# Fitting a minibinder to a Rhodobacterales deaminase

The surface this binder covered was mostly loop and strand, edged by helices, with leucines, prolines and other nonpolar side chains lying among glutamates and arginines. It belongs to a CMP/dCMP-type deaminase domain-containing protein from Rhodobacterales.

Target sequence: MKTPPNLENLDVESLLRRTFELAQSARSKGNHPFGALLCDFDGNIALEIENTVGDLNDSTCHAEQNLMSAASRKFTREELAELVMVTSTEPCAMCAGATFWVGVRAVVYGLSELALVEMCTSEASPHPEVLNLPCRRVFESSPNHPTVVIGPLLEDEARKPHEGFWTAGY

The starting minibinder, 75 residues long: LYWLNLTVEELEAMSVEELEAIIRQAFADLGYSEEEAEEIVENLRIYKTPRVRAQFVHENNRYFAALRERERAQQ

A model of the two together, with the target as the first chain:
């Protein structure tokens, strides 16, 4: 059995804040406000990624999905097992599945999906589309291959790239 | 459930040991296992400042309360 991820040396605040900057950058380019990065257990960043749904007209191009696709091409399974995904928003079930298959064993996230759904909910859109399957439950479906999940954290800051994006433009 | 009413300011004034006890109590009240609680307790030690630890406890307990409520409604 591999040694569990040891995250004691991560500056999770700085890493999360970097993902909020990536989310704001995605928004400024006309994409959805989501960002993610991969780092080692000491917090050295190996990859950064933004949402590109708008750029590519591809509904699957979530920040985490893009990150996992790029990481799978760049790193070996052994290297991936020693990396941490830090992401601005709780991964959806699609992205959790990608993370599992790629073999990244630790996830840190800022804004909860519950909070995001609240921001997307309005009189005009009272039932925003969501899978209602938290990433923790996806990872727990494979109990012999655990994924460490940390979050929500810094939600007040994590909300900022989303302000005015979904419903409150008027 | 008293832990839902604790503010970030109140939590910030607590020791790490008091915060660990609050996490354990919240998880017990919500019906999560001791193992699930200890995973979150271990994560508390990652955070470097009292403010961030307090934010983590506050946000985490509320998140798991909402998650448990949603899961029970689906049964």
């Amino acid at each position: 059995m591999k040694t569990p991820p040891n995250l004691e040396n991560l500056d999770v605040e700085s890493l999360l804040r970097r993902t909020f900057e990536l989310a704001q950058s995605a928004r400024s380019k006309g994409n959805h406000p989501f960002g993610a990065l991969l780092c080692d257990f000491d917090g050295n960043i190996a990859l950064e990624i933004e949402n590109t749904v708008g750029d590519l007209n591809d509904s699957t191009c979530h920040a985490e999905q893009n990150l996992m696709s790029a990481a799978s091409r760049k790193f070996t399974r052994e290297e991936l097992a020693e990396l941490v995904m830090v992401t601005s928003t709780e991964p959806c079930a699609m992205c959790a599945g990608a993370t599992f298959w790629v073999g990244v064993r630790a996830v840190v996230y800022g804004l909860s999906e519950l909070a995001l759904v609240e921001m997307c909910t309005s009189e005009a859109s009272p039932h925003p589309e969501v899978l209602n399957l938290p990433c923790r439950r996806v990872f727990e479906s494979s109990p012999n291959h655990p994924t460490v999940v940390i979050g929500p954290l810094l939600e007040d800051e994590a909300r900022k790239p989303h302000e005015g994006f979904w419903t409150a433009g008027y | 459930l008293y832990w839902l009413n604790l503010t970030v300011e109140e939590l910030e004034a607590m020791s790490v040991e008091e915060l660990e006890a609050i996490i354990r109590q919240a998880f017990a009240d919500l019906g999560y296992s001791e193992e699930e609680a200890e995973e979150i307790v271990e994560n508390l030690r990652i955070y470097k400042t009292p403010r961030v630890r307090a934010q983590f406890v506050h946000e985490n307990n509320r998140y798991f309360a909402a998650l448990r409520e949603r899961e029970r409604a689906q049964q």

Every structure and outcome here is a computer's prediction, and none was measured in a lab. Each design was made from the best one so far, the incumbent, and compared with it.

## Helix 4 and the end of helix 3

The first design changed E to D at position 59, A to D at 66 and E to W at 71, all in the binder's helix 4. E59 had rested against the target's L153 and E155 and hydrogen-bonded to the backbone of L154 and E155. A66 had grazed target L114, and E71 had formed a salt bridge with target R137. With these mutations, predicted binding was weaker than the incumbent's. No reliable pose emerged. Shortening a hydrogen-bonding side chain, adding charge near a leucine and removing a salt bridge could each have contributed.

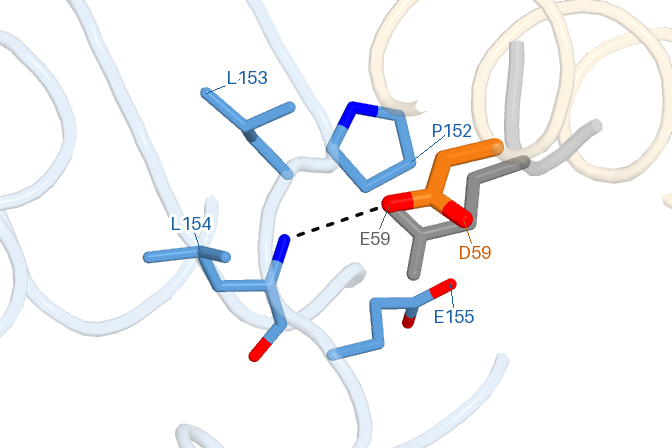
E to D at position 59 beside target P152 to E155, with the old side chain gray, the new one orange and target residues blue. Throughout, dashed lines are the polar contacts of just the one model drawn; the description keeps to bonds found in a majority of the models.

Next came I to V at position 46, in helix 3, where the isoleucine leaned on the target's L7 and V12. The modelled interface was about as stable as before. Valine kept both contacts, suggesting that the extra carbon was dispensable, and binder N43 gained a hydrogen bond to the backbone of target V149. The incumbent stayed.

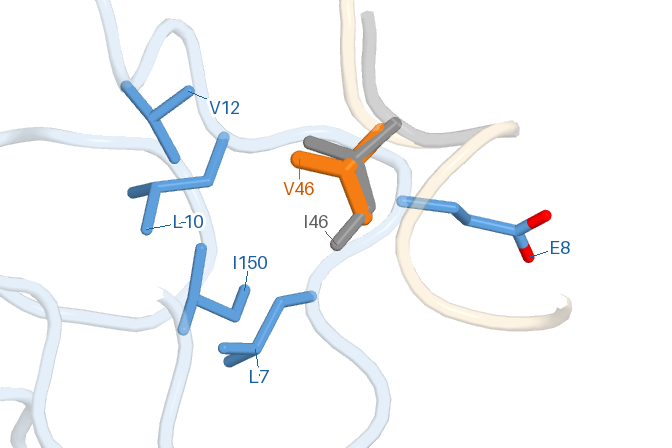
I to V at position 46, with target L7, E8, L10, V12 and I150.

Another design paired E to R at position 59 with Y to R at 63. Alongside E59 and its backbone bonds, Y63 had hydrogen-bonded to the target's E90 and nestled against E90, S112, L114 and P152. Predicted affinity was lower than the incumbent's, and the binder could not be placed with confidence. Arginine might seem suited to nearby glutamates, but it probably replaced neither a hydrogen-bond acceptor nor an aromatic ring well.

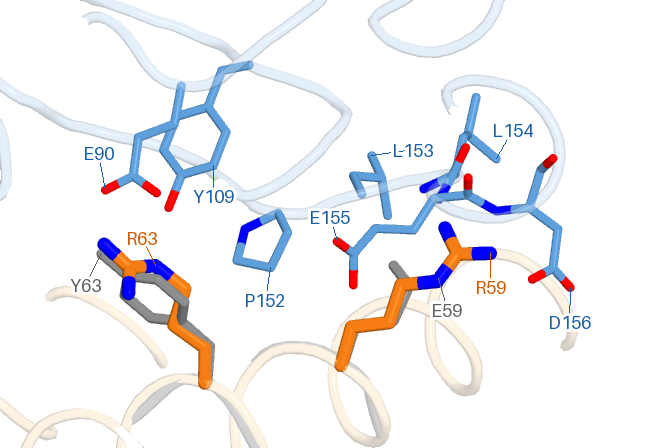
Arginines at 59 and 63, overlaid on the earlier pose, near target E90, Y109 and P152 to D156.

E to L at position 59 came with E to Y at 71, replacing the glutamates that met the target's backbone and R137. Binding was predicted to be weaker than the incumbent's, again without a dependable pose. Leucine's side chain cannot hydrogen-bond and tyrosine offers no charge for a salt bridge, so either could have been responsible.

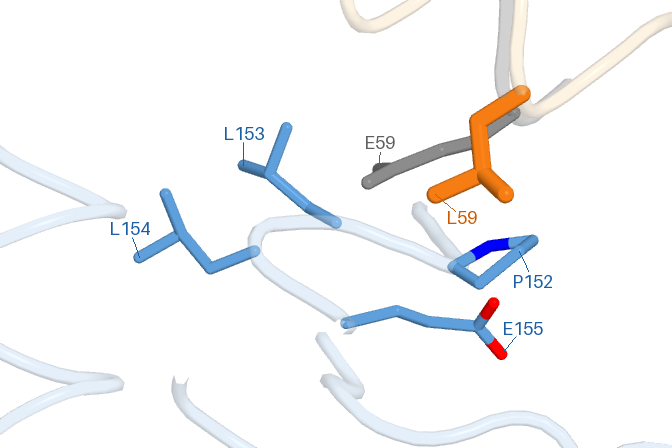
E to L at position 59, with target P152 to E155.

## Around target L153, and the binder's N-terminus

V to L at position 52 enlarged a helix 4 residue that touched the target's E13 and L153. The modelled interface became more stable, and this design became the incumbent. L52 kept the same partners, while binder F56 eased away from L153. The longer side chain may have filled the space better, though no new contact accounted for the gain.

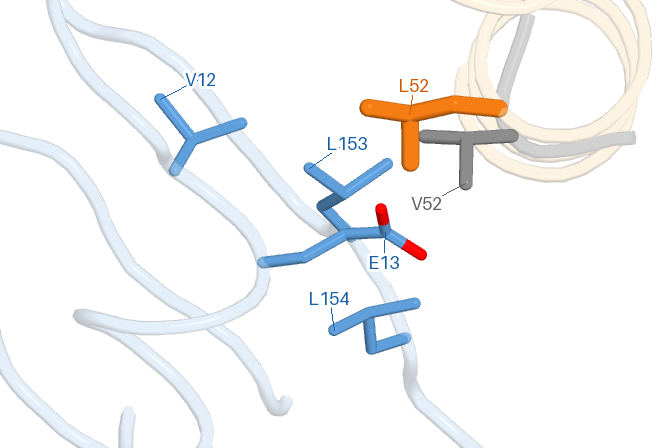
V to L at position 52, with target V12, E13, L153 and L154.

L to Q at position 1 altered a terminal residue with no lasting target contact. Predicted affinity was similar to the incumbent's, and the mutation was not kept. Glutamine also stayed clear of the target, although binder N60 picked up a hydrogen bond to the backbone of target P152.

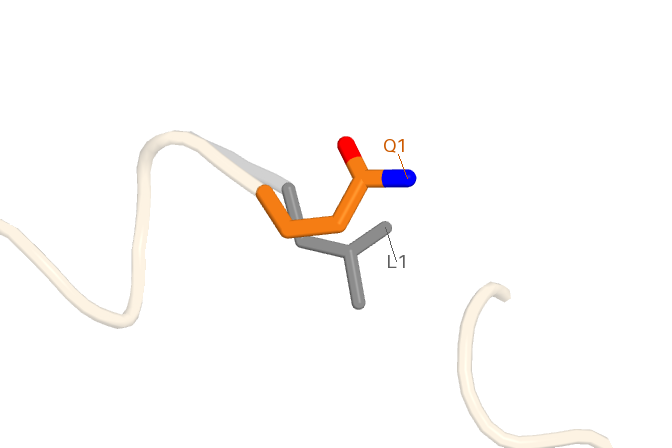
L to Q at position 1, with no target residue close enough to draw.

The next design combined E to R at position 36, N to M at 43 and L to K at 52. E36 had sat near the target's like-charged E140, N43 against I150, and L52 against E13 and L153. Predicted binding was far weaker than the incumbent's, with no trustworthy pose. Both new positive charges looked complementary on paper. Lysine may have been ill-suited beside L153, or methionine too bulky at 43, but the effects could not be separated.

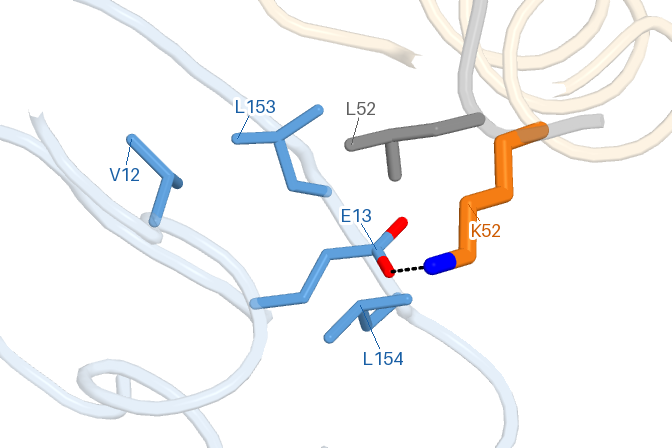
L to K at position 52, with target V12, E13, L153 and L154.

F to L at position 56 replaced a ring that now only brushed the target's P152 and L153. The interface was predicted to be about as stable as before, so the incumbent stood. Leucine skimmed L153, suggesting that the ring had contributed little. Binder N43 and N60 gained their backbone hydrogen bonds, while I46 lost touch with target V12.

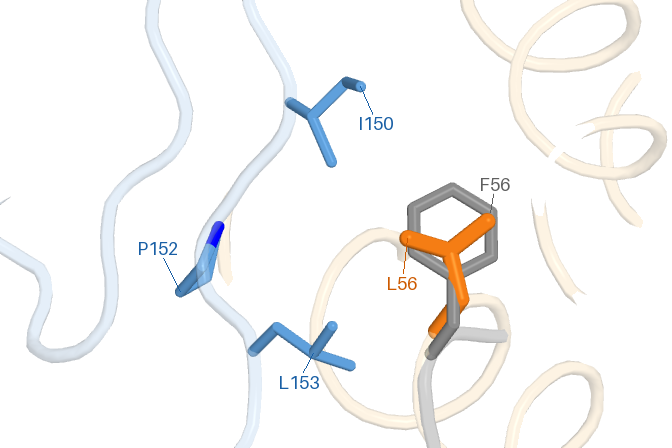
F to L at position 56, with target I150, P152 and L153.

Y to F at position 32, a loop residue that grazed target R137, was combined with E to D at 59, the residue bonded to the backbone of target L154 and E155. Predicted affinity was lower than the incumbent's. F32 still grazed R137, but D59 lost the backbone bonds and lay against P152, close to the negative E155. Aspartate's shorter reach was the likelier cause, though it was not tested alone.

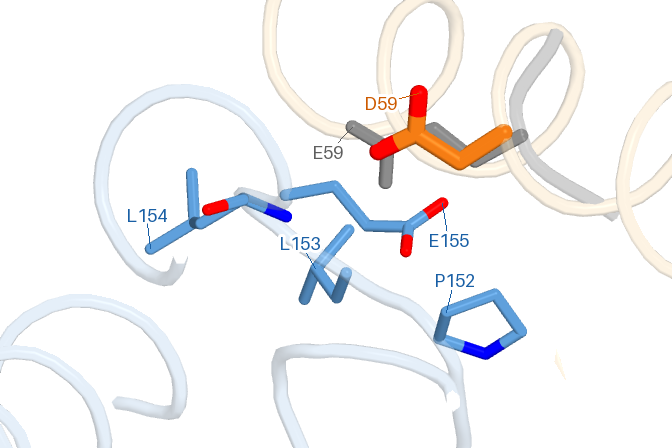
E to D at position 59, with target P152 to E155.

Then L to Q at position 1 and F to L at 56 returned, together with Y to W at 2. Of the old residues, only F56 had even lightly touched the target. Predicted binding was stronger than the incumbent's, and all three mutations were carried forward. Q1 and W2 made no lasting contact, and L56 skimmed target L153. The N43 and N60 backbone bonds appeared, while I46 slipped off target V12 and L52 off L153. Those bonds had also appeared with L56 alone, without benefit, so the contacts left this gain unexplained.

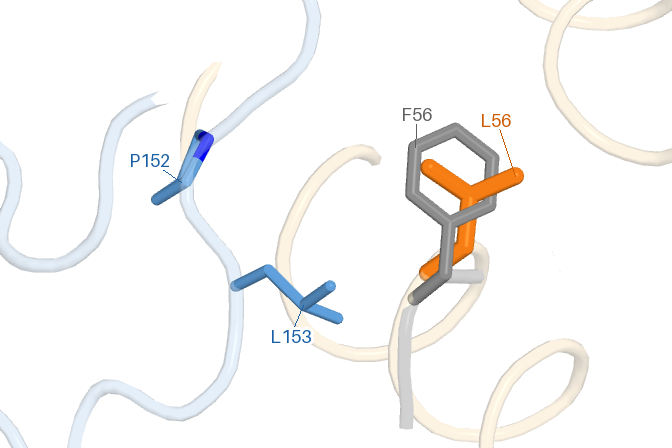
F to L at position 56, with target P152 and L153.

## Along helix 4

Y to K at position 63 replaced the tyrosine that hydrogen-bonded to target E90 and lay against S112, L114 and P152. The interface was predicted to be far less stable, and no convincing pose was found. This lone mutation suggested that a positive charge near E90 could not substitute for the ring's broad packing and its hydroxyl.

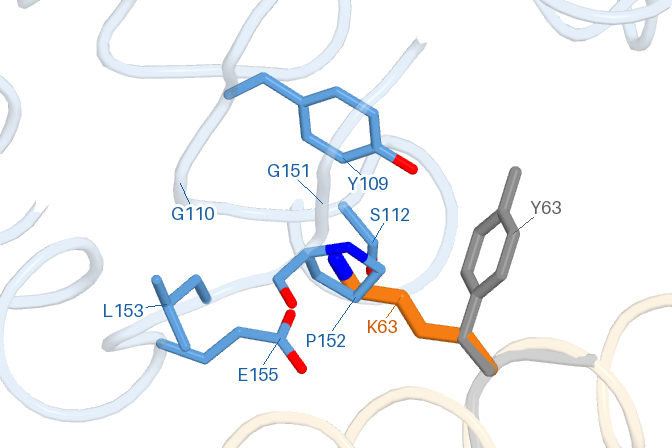
Y to K at position 63, overlaid on the earlier pose, near target Y109, S112, P152 and E155.

R to N at position 51 changed a residue with no persistent target contact. Predicted affinity was far lower than the incumbent's. Asparagine made no contact either, yet the pose shifted, pulling binder I46 off target I150 and binder R70 off N132. Asparagine favors helices less than arginine does, so the effect may have arisen within the binder.

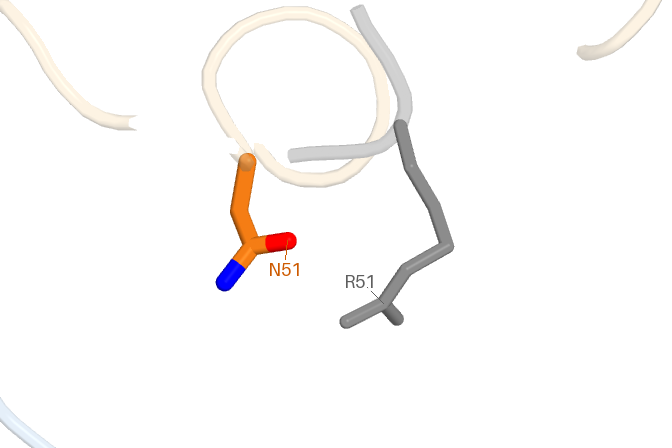
R to N at position 51, with the old binder overlaid on the new pose and no target residue close enough to draw.

F to Y at position 64 added a hydroxyl to a ring that rested on target R136. With it in place, predicted binding was far weaker than the incumbent's. Y64 kept the contact and even hydrogen-bonded to R136, while binder N43 lost its bond to target V149. The hydroxyl may have nudged the fit, but these small changes hardly explained so large a drop.

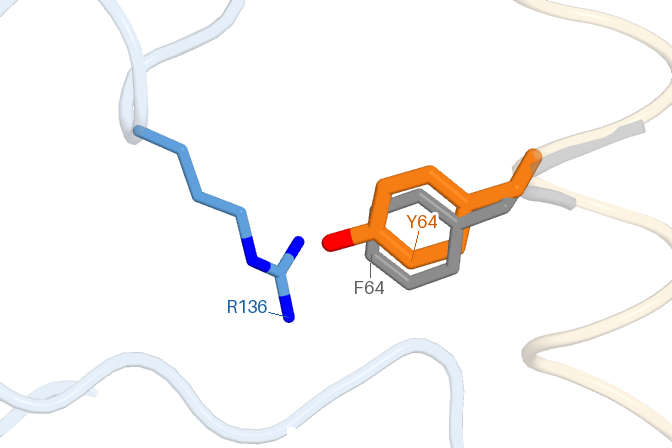
F to Y at position 64, with target R136.

Q to M at position 74, near the helix's end, replaced a residue that just reached target N132. The modelled interface was about as stable as before. Methionine settled more fully against N132, but contact with a polar residue at the rim probably offered little. The incumbent stayed.

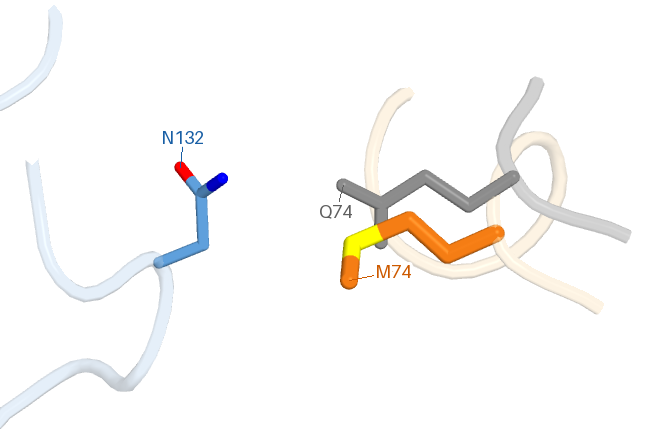
Q to M at position 74, with target N132.

## The loop at position 47 and the outer face of the target

Y to L at position 47 came with N to V at 61. Y47, in the loop before helix 4, had touched the target's V12, I150 and L153, while N61 had no regular contact. Predicted affinity was far higher, making this the new incumbent. L47 kept V12 and L153, and V61 stayed off the target. Binder N43 now lay against I150, L56 pressed on L153, and E59 gained a bond to the L153 backbone. A smaller residue at 47 may have let its neighbors settle closer, or V61 may have helped internally; neither was tested alone.

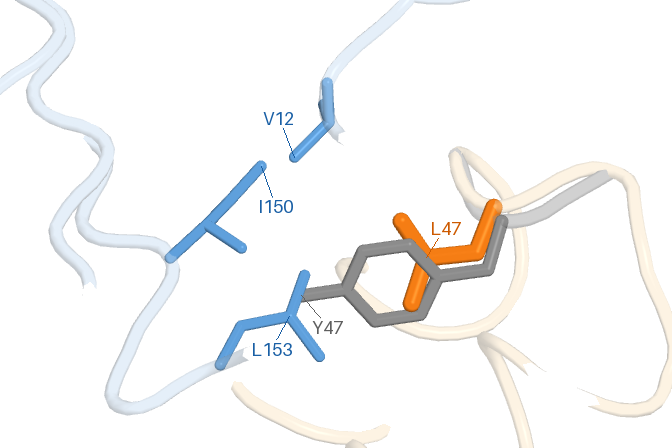
Y to L at position 47, with target V12, I150 and L153.

E to Y at position 59 was paired with Y to R at 63. E59 had been bonded to the target backbone from L153 to E155, and Y63 to E90 and Y109. Predicted binding was far weaker than the incumbent's. Y59 touched P152 and E155 without those bonds. R63 formed a salt bridge with E90, but lost the tyrosine's packing and sat near the positive R136. Binder L56 reached target G151, while N60, F64 and E71 lost their holds on P152, R136 and R137. The new salt bridge apparently could not repay these losses.

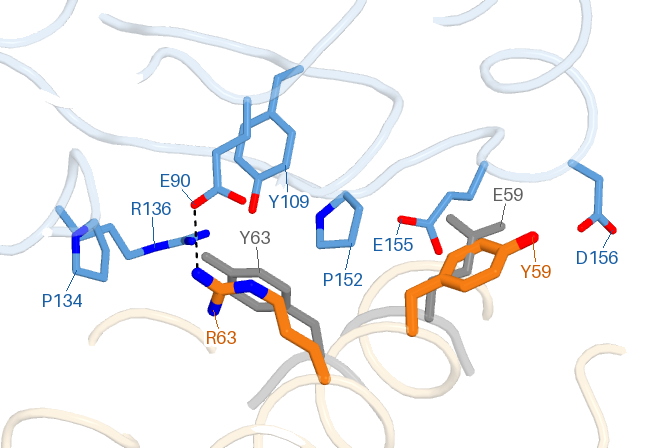
Y to R at position 63 and E to Y at 59, near target E90, Y109, R136, P152 and E155.

V to L at position 16, away from the interface in helix 2, came with R to L at 70, where arginine touched target L114 and hydrogen-bonded to N132. The modelled interface was about as stable as before, and neither mutation was kept. L16 made no contact, L70 retained only its packing with N132, and binder L67 left target L114. A new salt bridge between binder E36 and target R137 may have offset the losses.

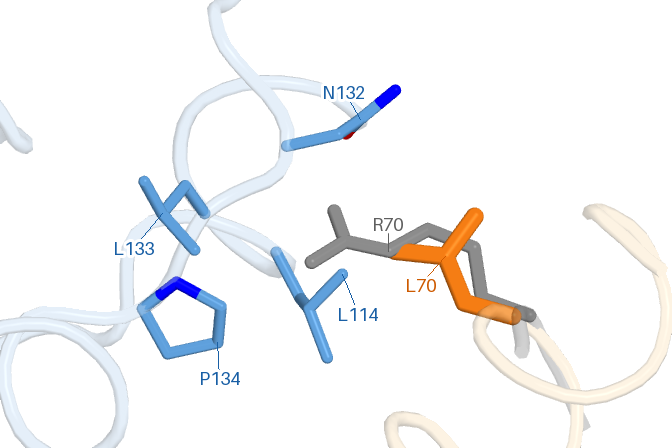
R to L at position 70, with target L114, N132, L133 and P134.

## What this surface asks for

The best design overall carried Q1, W2, L47, L52, L56 and V61. Its modelled interface was confident, and it was predicted to bind far better than the starting design.

Final sequence: QWWLNLTVEELEAMSVEELEAIIRQAFADLGYSEEEAEEIVENLRILKTPRLRAQLVHENVRYFAALRERERAQQ

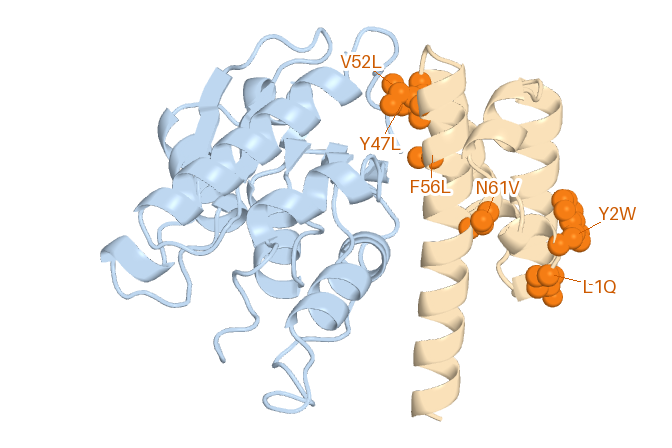
The final complex, with the target pale blue, the binder pale orange and side chains that differ from the start as orange spheres.

The predictions favored two anchors on the binder: tyrosine at 63, packed against the target and hydrogen-bonded to E90 and Y109, and glutamate at 59, reaching the backbone from L153 to E155. Every design that replaced either fared worse, although position 59 was never changed alone.

Around the target's L7, V12, I150 and L153, they favored medium-sized aliphatic side chains: isoleucine or valine at 46 and leucines at 47, 52 and 56, with 52 the only gain traced to a single mutation. Binder N43 and N60 added backbone hydrogen bonds, F64 rested on R136, and E39 and E71 paired with R136 and R137. Positions 70 and 74 appeared more forgiving.

The predictions argued against trading packing for a positive charge simply because a target glutamate lies nearby, against adding a hydroxyl at 64, and against treating a residue like R51 as free to change because it does not touch the target.